Student: I want to learn what makes a binder better against a DUF4164 family protein from Hyphomicrobiales. What are we starting from?
Target sequence: MGQTERRDTLLARRLDLVATVSALTSEAQRLNQKLSGIEMDVLRLELEIGRSGANAQLVRDLHEAEESAAALRHACTTCEERIAAAEGDIDDVDRSLAETGN
Starting binder sequence: DEDFIDFIQRILDFILDFRKGVRRRQKAARRSGESSGEEEEVEEIASIFFPIADILFDAIRDDLENQ

Predicted starting complex, target first:
């Protein structure tokens, strides 16, 4: 593979990796907005229980909200891990570009 | 065209630098243990910026494929 063809391949890969970072960042922001809403629901339910006393429905609703929050936190962590991996791949591509004399 | 390729790489660098800045401010807010007005502004700006960047990536990719 010639130097120009290798450089073009690396530049195309760089574009795809940056696009991946941006898409995952958008997804993480969407998940964080959803998580904020669920955390507000948890707080509201906790306050209602403290004010009016627990009942079976309120306890069930709180448990479901807490499970949703936990799932969203896990999804956010997974997104951040994938972003970090893609950023590492970008660093590798940049190193390879520097080695080809660009 | 080398000038166009260089311009694309500068756009990509800007997006990566913006992402790193957002992450730095998010980490600082987590260490303080509270959401600040600064963190809220950064998150709001990021929620607008990255979807626009995704549209720009599609346009760049389409442009390069049609050359």
């Amino acid at each position: 593979m010639g130097q120009t063809e290798r450089r073009d391949t690396l530049l195309a890969r760089r574009l795809d990796l940056v696009a991946t970072v941006s898409a995952l960042t958008s997804e993480a922001q969407r998940l964080n907005q959803k998580l904020s809403g669920i955390e507000m629901d948890v707080l509201r339910l906790e306050l209602e229980i403290g004010r009016s006393g627990a009942n079976a429905q309120l306890v069930r609703d709180l448990h479901e909200a807490e499970e949703s929050a936990a799932a969203l936190r896990h999804a956010c962590t997974t997104c951040e891990e994938r972003i970090a991996a893609a950023e590492g791949d970008i660093d590798d591509v940049d190193r390879s570009l520097a080695e080809t004399g660009n | 065209d080398e000038d166009f390729i260089d311009f694309i790489q500068r756009i990509l660098d800007f997006i990566l630098d913006f992402r790193k800045g957002v992450r730095r401010r998010q980490k600082a807010a987590r260490r303080s243990g509270e959401s600040s007005g600064e963190e809220e502004e950064v998150e709001e700006i990021a929620s607008i910026f990255f979807p626009i960047a995704d549209i720009l990536f599609d346009a760049i990719r389409d442009d390069l494929e049609n050359q």

Tutor: The starting binder is a 67-residue minibinder that lays two helices against helices of the target. In helix 1, the binder's L12, I15 and L16 pack on a greasy stripe that includes the target's L15, V18 and I90. Charged and polar residues flank them: E2 pairs with the target's R7, D13 with R14, and R19 and R23 with E87, while Q9 touches L11 and R14. In helix 2, F57 nestles among the target's L15, V18, A19 and S22, with F50 and D54 near S22, I60 on L15, and R61 paired with D16. Every structure and every effect on binding here comes from a prediction model's scoring of the interface, not from an experiment.

Student: Trial 1 makes two swaps, I15T in helix 1 and E43Q in helix 2. How does the pair fare?

Tutor: It is predicted to impair binding severely, so the starting design stays the running best. I15 had packed on the target's V18, while E43 only grazed Q29. With both swaps, the model no longer places the binder confidently, so no new contacts can be read. Threonine is smaller and more polar than isoleucine, which probably suits V18 less well, but the trial can't separate the two swaps.

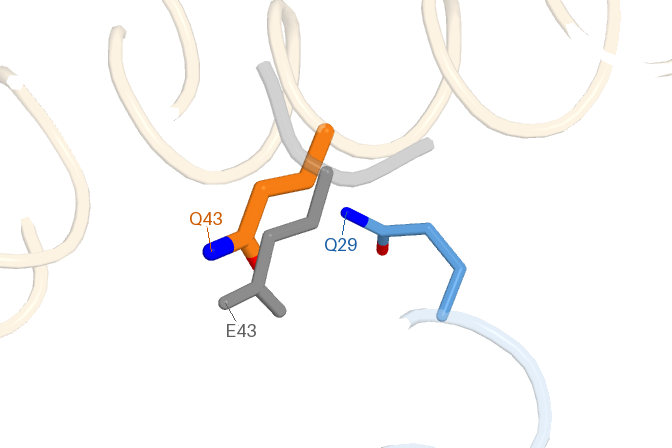
Close-up of E43Q, laid onto the earlier design's pose, with the old side chain in gray, the new one in orange and the target's Q29 in blue. The close-ups each come from a single predicted structure, whose polar contacts are dashed; the text follows the consensus of the predictions, so the two can differ.

Student: Trial 2 puts tryptophan at two places, E2W near the start of helix 1 and F57W in helix 2. What happens?

Tutor: Predicted affinity falls sharply, and neither swap is kept. E2 had a salt bridge with the target's R7, and F57 packed on L15, V18, A19 and S22. The variant's pose is too uncertain to show what replaces them. One likely factor is charge: tryptophan has none to offer R7.

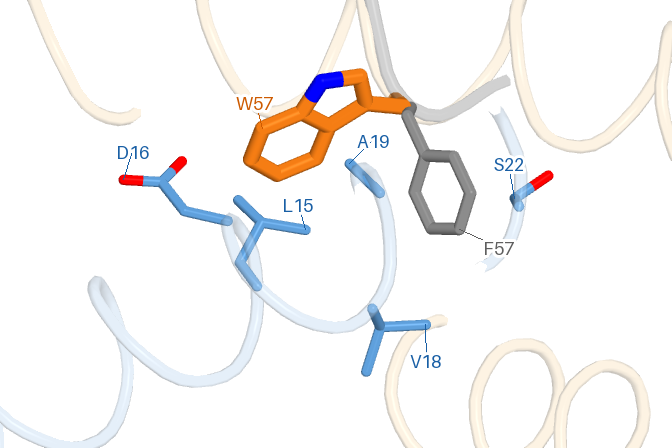
Close-up of F57W, laid onto the earlier design's pose, with the target's L15, D16, V18, A19 and S22.

Student: Trial 3 is gentler on paper: E2Q and L16M, both in helix 1.

Tutor: Even so, the predicted effect is strongly negative, and the running best is unchanged. Glutamine is close to glutamate in size but uncharged, so it can't keep the salt bridge with the target's R7. L16 had packed on V18 and I90, and methionine is greasy too, so the contacts don't explain why the loss is so large. The binder's placement is again uncertain.

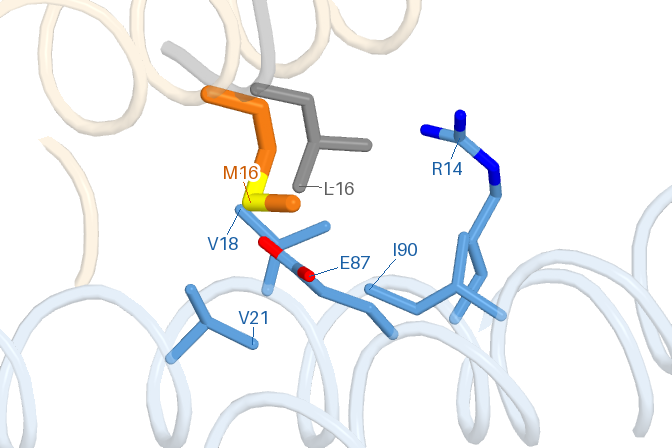
Close-up of L16M, with the target's R14, V18, V21, E87 and I90.

Student: Trial 4 changes helix 2 only, with E43N and R61Y.

Tutor: This pair is computed to be favorable, a plain gain, and both swaps carry forward in a new running best. N43 now packs on the target's Q29, which E43 barely reached, and the neighboring A46 packs there too. R61 had a salt bridge with D16; Y61 trades it for a hydrogen bond to D16 and adds packing on L15. Tyrosine's mix of aromatic ring and polar hydroxyl plausibly suits that greasy and acidic pair, though N43 may share the credit.

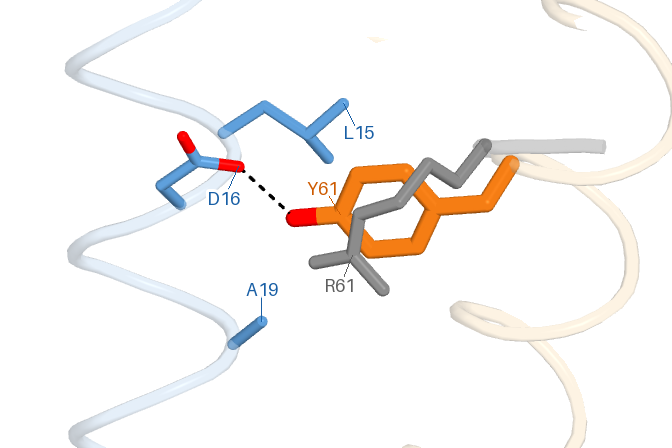
Close-up of R61Y, with the target's L15, D16 and A19.

Student: Trial 5 tries Q26Y, toward the end of helix 1, and Y61R, which restores the original arginine.

Tutor: Predicted affinity falls, though not drastically, so Y61 and Q26 both stay. R61 regains its salt bridge with the target's D16 but gives up packing on L15. Y26 gains packing on N32, where Q26 had only brushed Q29. Elsewhere, I15 loses V18 and A46 loses Q29, while L16 picks up V21. The loss of greasy contact at L15 may weigh against the arginine, but Q26Y can't be judged from this pairing.

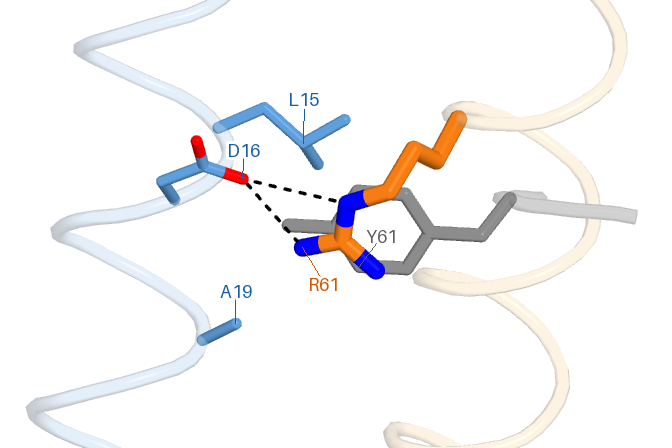
Close-up of Y61R, with the target's L15, D16 and A19.

Student: Trial 6 has three swaps: D13E and I15Y in helix 1, and F57L in helix 2.

Tutor: Together they are predicted to impair binding badly, and none is kept. D13 had paired with the target's R14, I15 had packed on V18, and F57 had covered L15, V18, A19 and S22. The model finds no reliable placement for the variant. Leucine at 57 is smaller than phenylalanine and has no ring, which probably leaves that patch less well covered, though any of the three swaps could be at fault.

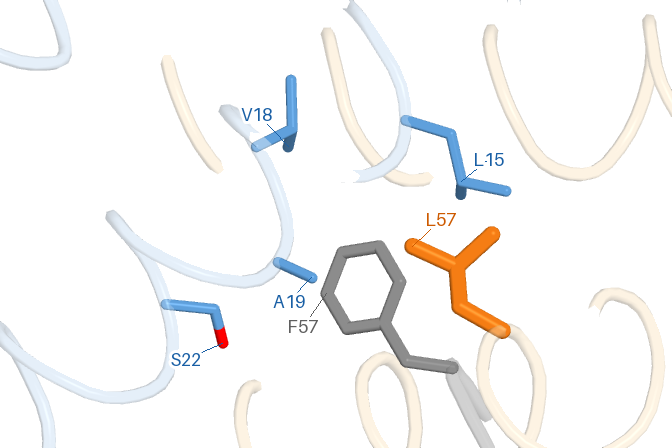
Close-up of F57L, laid onto the earlier design's pose, with the target's L15, V18, A19 and S22.

Student: Trial 7 takes S47F and D54E, both in helix 2.

Tutor: The predicted effect is negative and large, so the running best stands. S47 had sat lightly near the target's Q29 and Q33, and D54 made a hydrogen bond to S22. With the swaps, the pose can't be trusted. Phenylalanine is much bulkier than serine and can't hydrogen bond through its side chain, so it may be a poor neighbor for two glutamines. Glutamate keeps the charge of D54 but is longer, and its share of the loss is unknown.

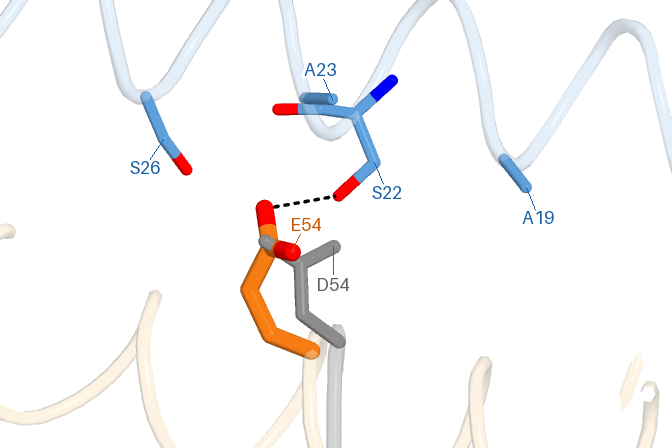
Close-up of D54E, with the target's A19, S22, A23 and S26.

Student: Trial 8 pairs R23P in helix 1 with E40H in helix 2.

Tutor: Binding is predicted to weaken greatly, and both swaps are dropped. R23 had held a salt bridge with the target's E87, whereas E40 just skimmed S36. The variant has no dependable pose. Proline has no charge to pair with E87 and tends to disrupt helices, so it is the likelier culprit, although the trial doesn't prove it.

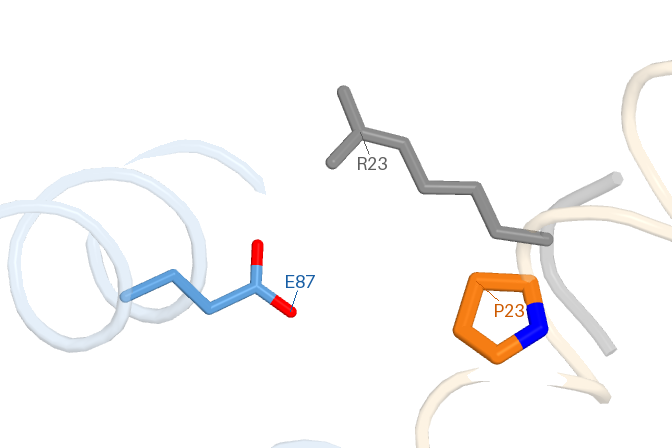
Close-up of R23P, laid onto the earlier design's pose, with the target's E87.

Student: Trial 9 returns to helix 2 with A46H and Y61V.

Tutor: This one is computed to be very unfavorable, so A46 and Y61 remain. A46 had packed on the target's Q29, while Y61 packed on L15 and hydrogen bonded to D16. No trustworthy contacts emerge for the variant. Valine is greasy but has no polar group for D16, so it could serve only half of what tyrosine did. Histidine's larger side chain at 46 may matter as well.

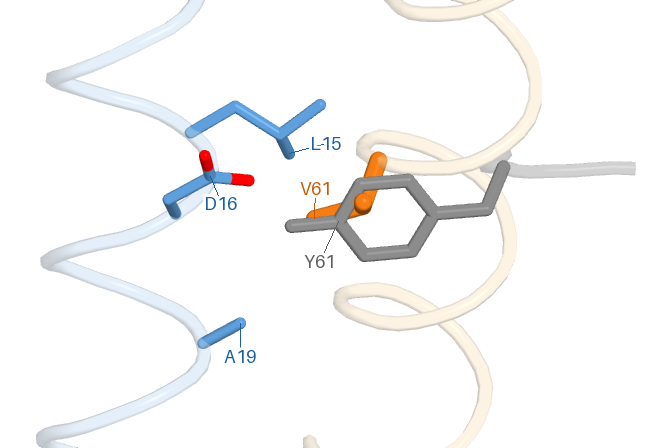
Close-up of Y61V, laid onto the earlier design's pose, with the target's L15, D16 and A19.

Student: Trial 10 swaps E40T and N43Q, near the start of helix 2.

Tutor: Predicted affinity drops, by a moderate margin, and the running best keeps E40 and N43. T40 loses the faint contact E40 had with the target's S36. N43 had packed on Q29; Q43 instead reaches it with a hydrogen bond from its backbone, not its side chain. D54 also loses its hydrogen bond to S22. That lost polar contact may contribute, but neither swap can be blamed alone.

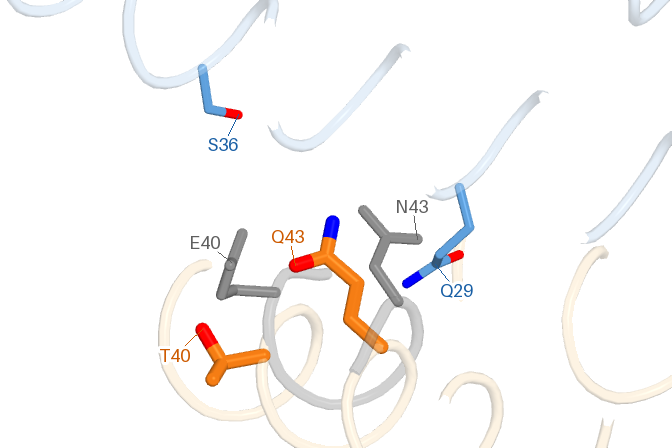
Close-up of N43Q and E40T, with the target's Q29 and S36.

Student: Trial 11 combines Q9R in helix 1 with F50L in helix 2.

Tutor: It is predicted to impair binding by a wide margin, and neither swap survives. Q9 had packed on the target's L11 and hydrogen bonded to R14, and F50 packed on S22, T25 and S26. The complex is no longer placed with confidence. Arginine at 9 would bring positive charge toward R14, also positive, so repulsion is a reasonable suspicion.

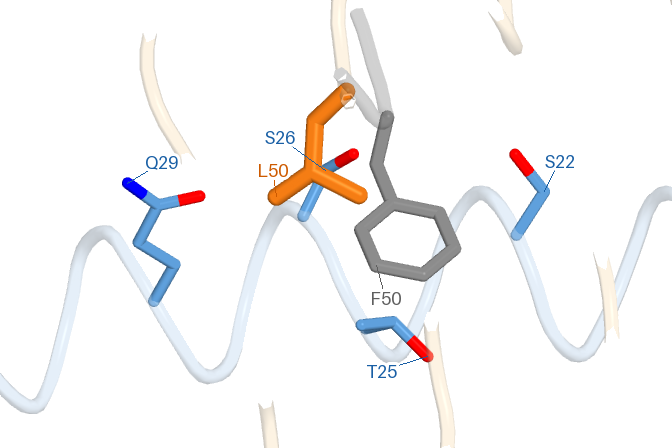
Close-up of F50L, with the target's S22, T25, S26 and Q29.

Student: Trial 12 tests I5D in helix 1 and tries F57W again, with a different partner.

Tutor: Again the predicted loss is large, and the running best doesn't move. I5 had made slight contact with the target's R7 and L11, while F57 kept its packing on L15, V18, A19 and S22. The model can't settle the variant's pose. Tryptophan is larger than phenylalanine and may not fit the space, but both trials of F57W carry a second swap, so the doubt remains.

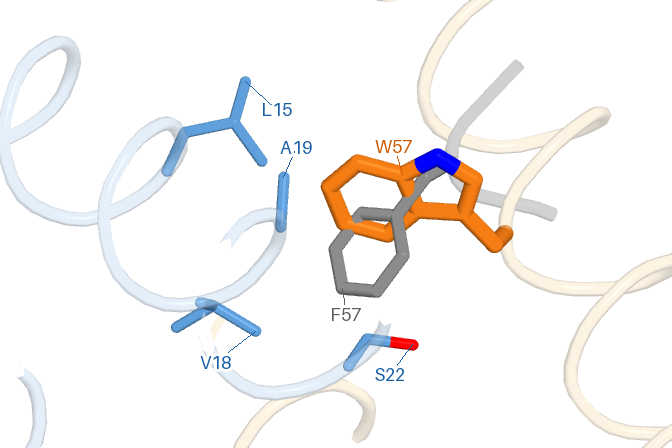
Close-up of F57W, with the target's L15, V18, A19 and S22.

Student: Trial 13 swaps L12W in helix 1 and F50T in helix 2.

Tutor: The pair is computed to be strongly unfavorable, and both are discarded. L12 had packed on the target's L15 and V18, and F50 on S22, T25 and S26. The resulting pose is unreliable. Threonine is far smaller than phenylalanine and has no ring, so it probably covers less of that surface; the bulk of W12 could hurt too.

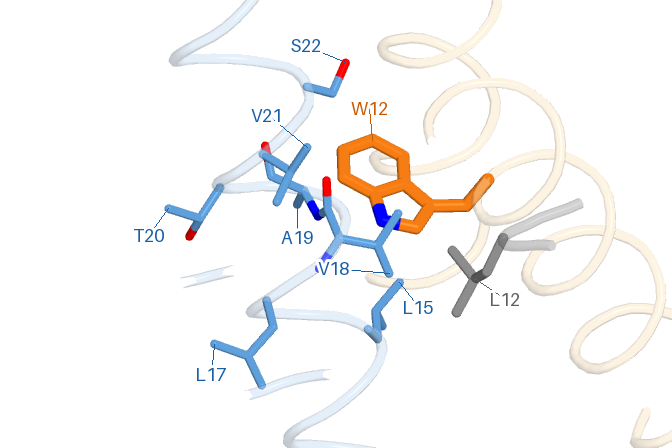
Close-up of L12W, laid onto the earlier design's pose, with the target's L15, L17, V18, A19, T20, V21 and S22.

Student: Trial 14 brings back Q26Y, now with A28E in helix 1 and E39L in helix 2.

Tutor: Predicted affinity rises greatly, and all three swaps join the running best. Y26 packs on the target's N32, as it did in trial 5. E28 and L39 make no steady contact with the target, and neither did the residues they replace. R19 shifts from E87 and I83 to hydrogen bonds with S22, including its backbone, and L16 gains V21 as I15 loses V18. Tyrosine offers more packing surface than glutamine, which may help, but the contacts don't account for the size of the gain or divide the credit.

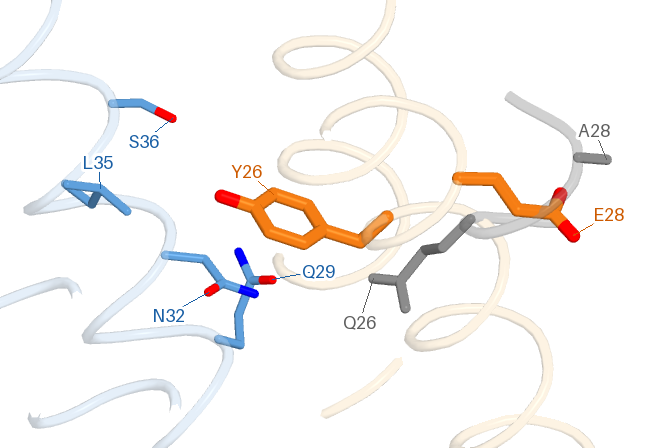
Close-up of Q26Y and A28E, with the target's Q29, N32, L35 and S36.

Student: Trial 15 changes three places in helix 1: E2D, Q9E and R23E.

Tutor: It is predicted to impair binding severely, so all three originals stay. This time the contacts can be read. D2 no longer reaches the target's R7. E9 keeps L11 and gains a salt bridge with R14. R23 had packed on T25 and I83 and paired with E80 and E87; E23 instead sits near E87 with the same negative charge. That repulsion is a likely cause, with the loss at R7 perhaps adding to it.

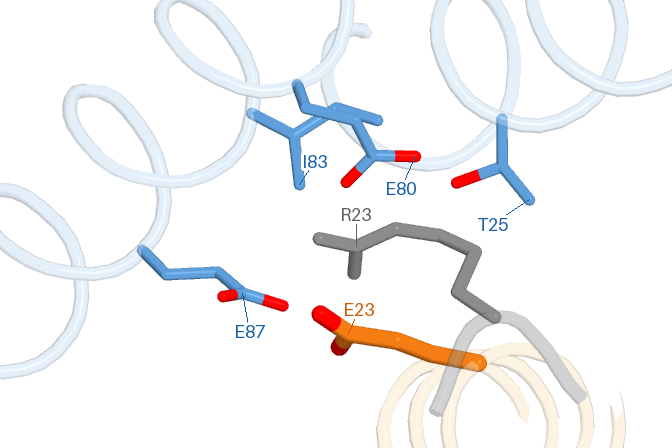
Close-up of R23E, with the target's T25, E80, I83 and E87.

Student: Trial 16 swaps F4E and R19A, also in helix 1.

Tutor: The predicted effect is positive, a plain gain, and both swaps are carried forward. Position 4 makes no steady target contact before or after. R19 had hydrogen bonded to the target's S22, T25 and S26; A19 keeps only packing on T25. Meanwhile, R23 gains a hydrogen bond to T25 and F50 packs on S22 and S26, though R23 and K27 let go of E80. Perhaps the smaller alanine leaves room for these neighbors, but the contacts alone don't settle why the trade pays, and F4E may contribute.

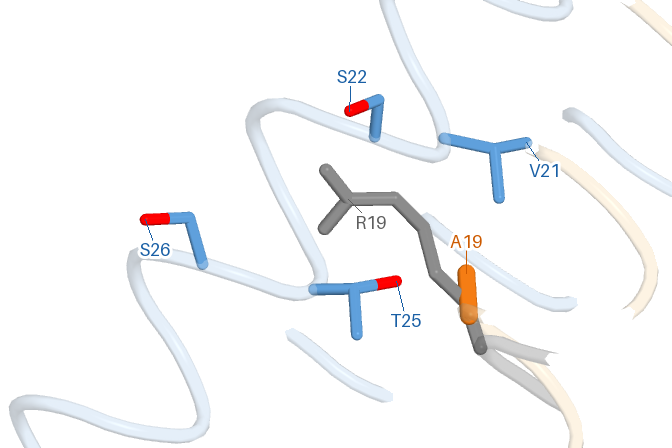
Close-up of R19A, with the target's V21, S22, T25 and S26.

Student: So which design is the best overall, and what does it carry?

Tutor: It is the one from trial 16, predicted to bind far better than the start. It carries F4E, R19A, Q26Y, A28E, E39L, E43N and R61Y.
Final binder sequence: DEDEIDFIQRILDFILDFAKGVRRRYKEARRSGESSGELEEVNEIASIFFPIADILFDAIYDDLENQ

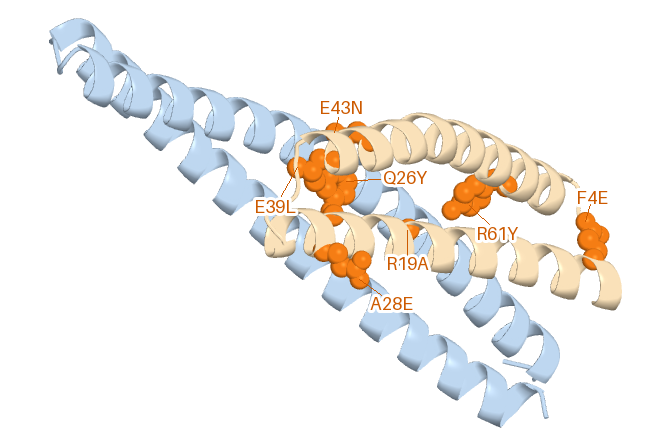
The whole final complex, with the target in pale blue, the binder in pale orange, and the side chains that differ from the start as orange spheres.

Student: What does this target want from a binder, then?

Tutor: The predictions favor a greasy core with matched charges around it. In helix 1, that means medium-sized aliphatic side chains at 12, 15 and 16, facing the target's L15, V18, V21 and I90. In helix 2, they favor phenylalanine at 57 against L15, V18, A19 and S22, and at 50 against S22, T25 and S26. Every trial that changes one of these five positions loses heavily, though always alongside other swaps.

Around that core, they favor acids at 2 and 13 for the target's R7 and R14, and arginine at 23 for E87. Tyrosine looks best at 61, where it serves both L15 and D16; arginine and valine each come with a loss. Tyrosine at 26, packing on Q29 and N32 in the final design, appears in a large gain but also in a loss beside Y61R, so its support is less clean. Asparagine at 43 and small alanine at 46 suit the area around Q29 and Q33, and alanine is accepted at 19.

What to avoid is negative charge facing E87, proline at 23, and bulk at 47. Treat these as leads rather than rules: most swaps were tested in company, and whether any of these designs really binds is unknown.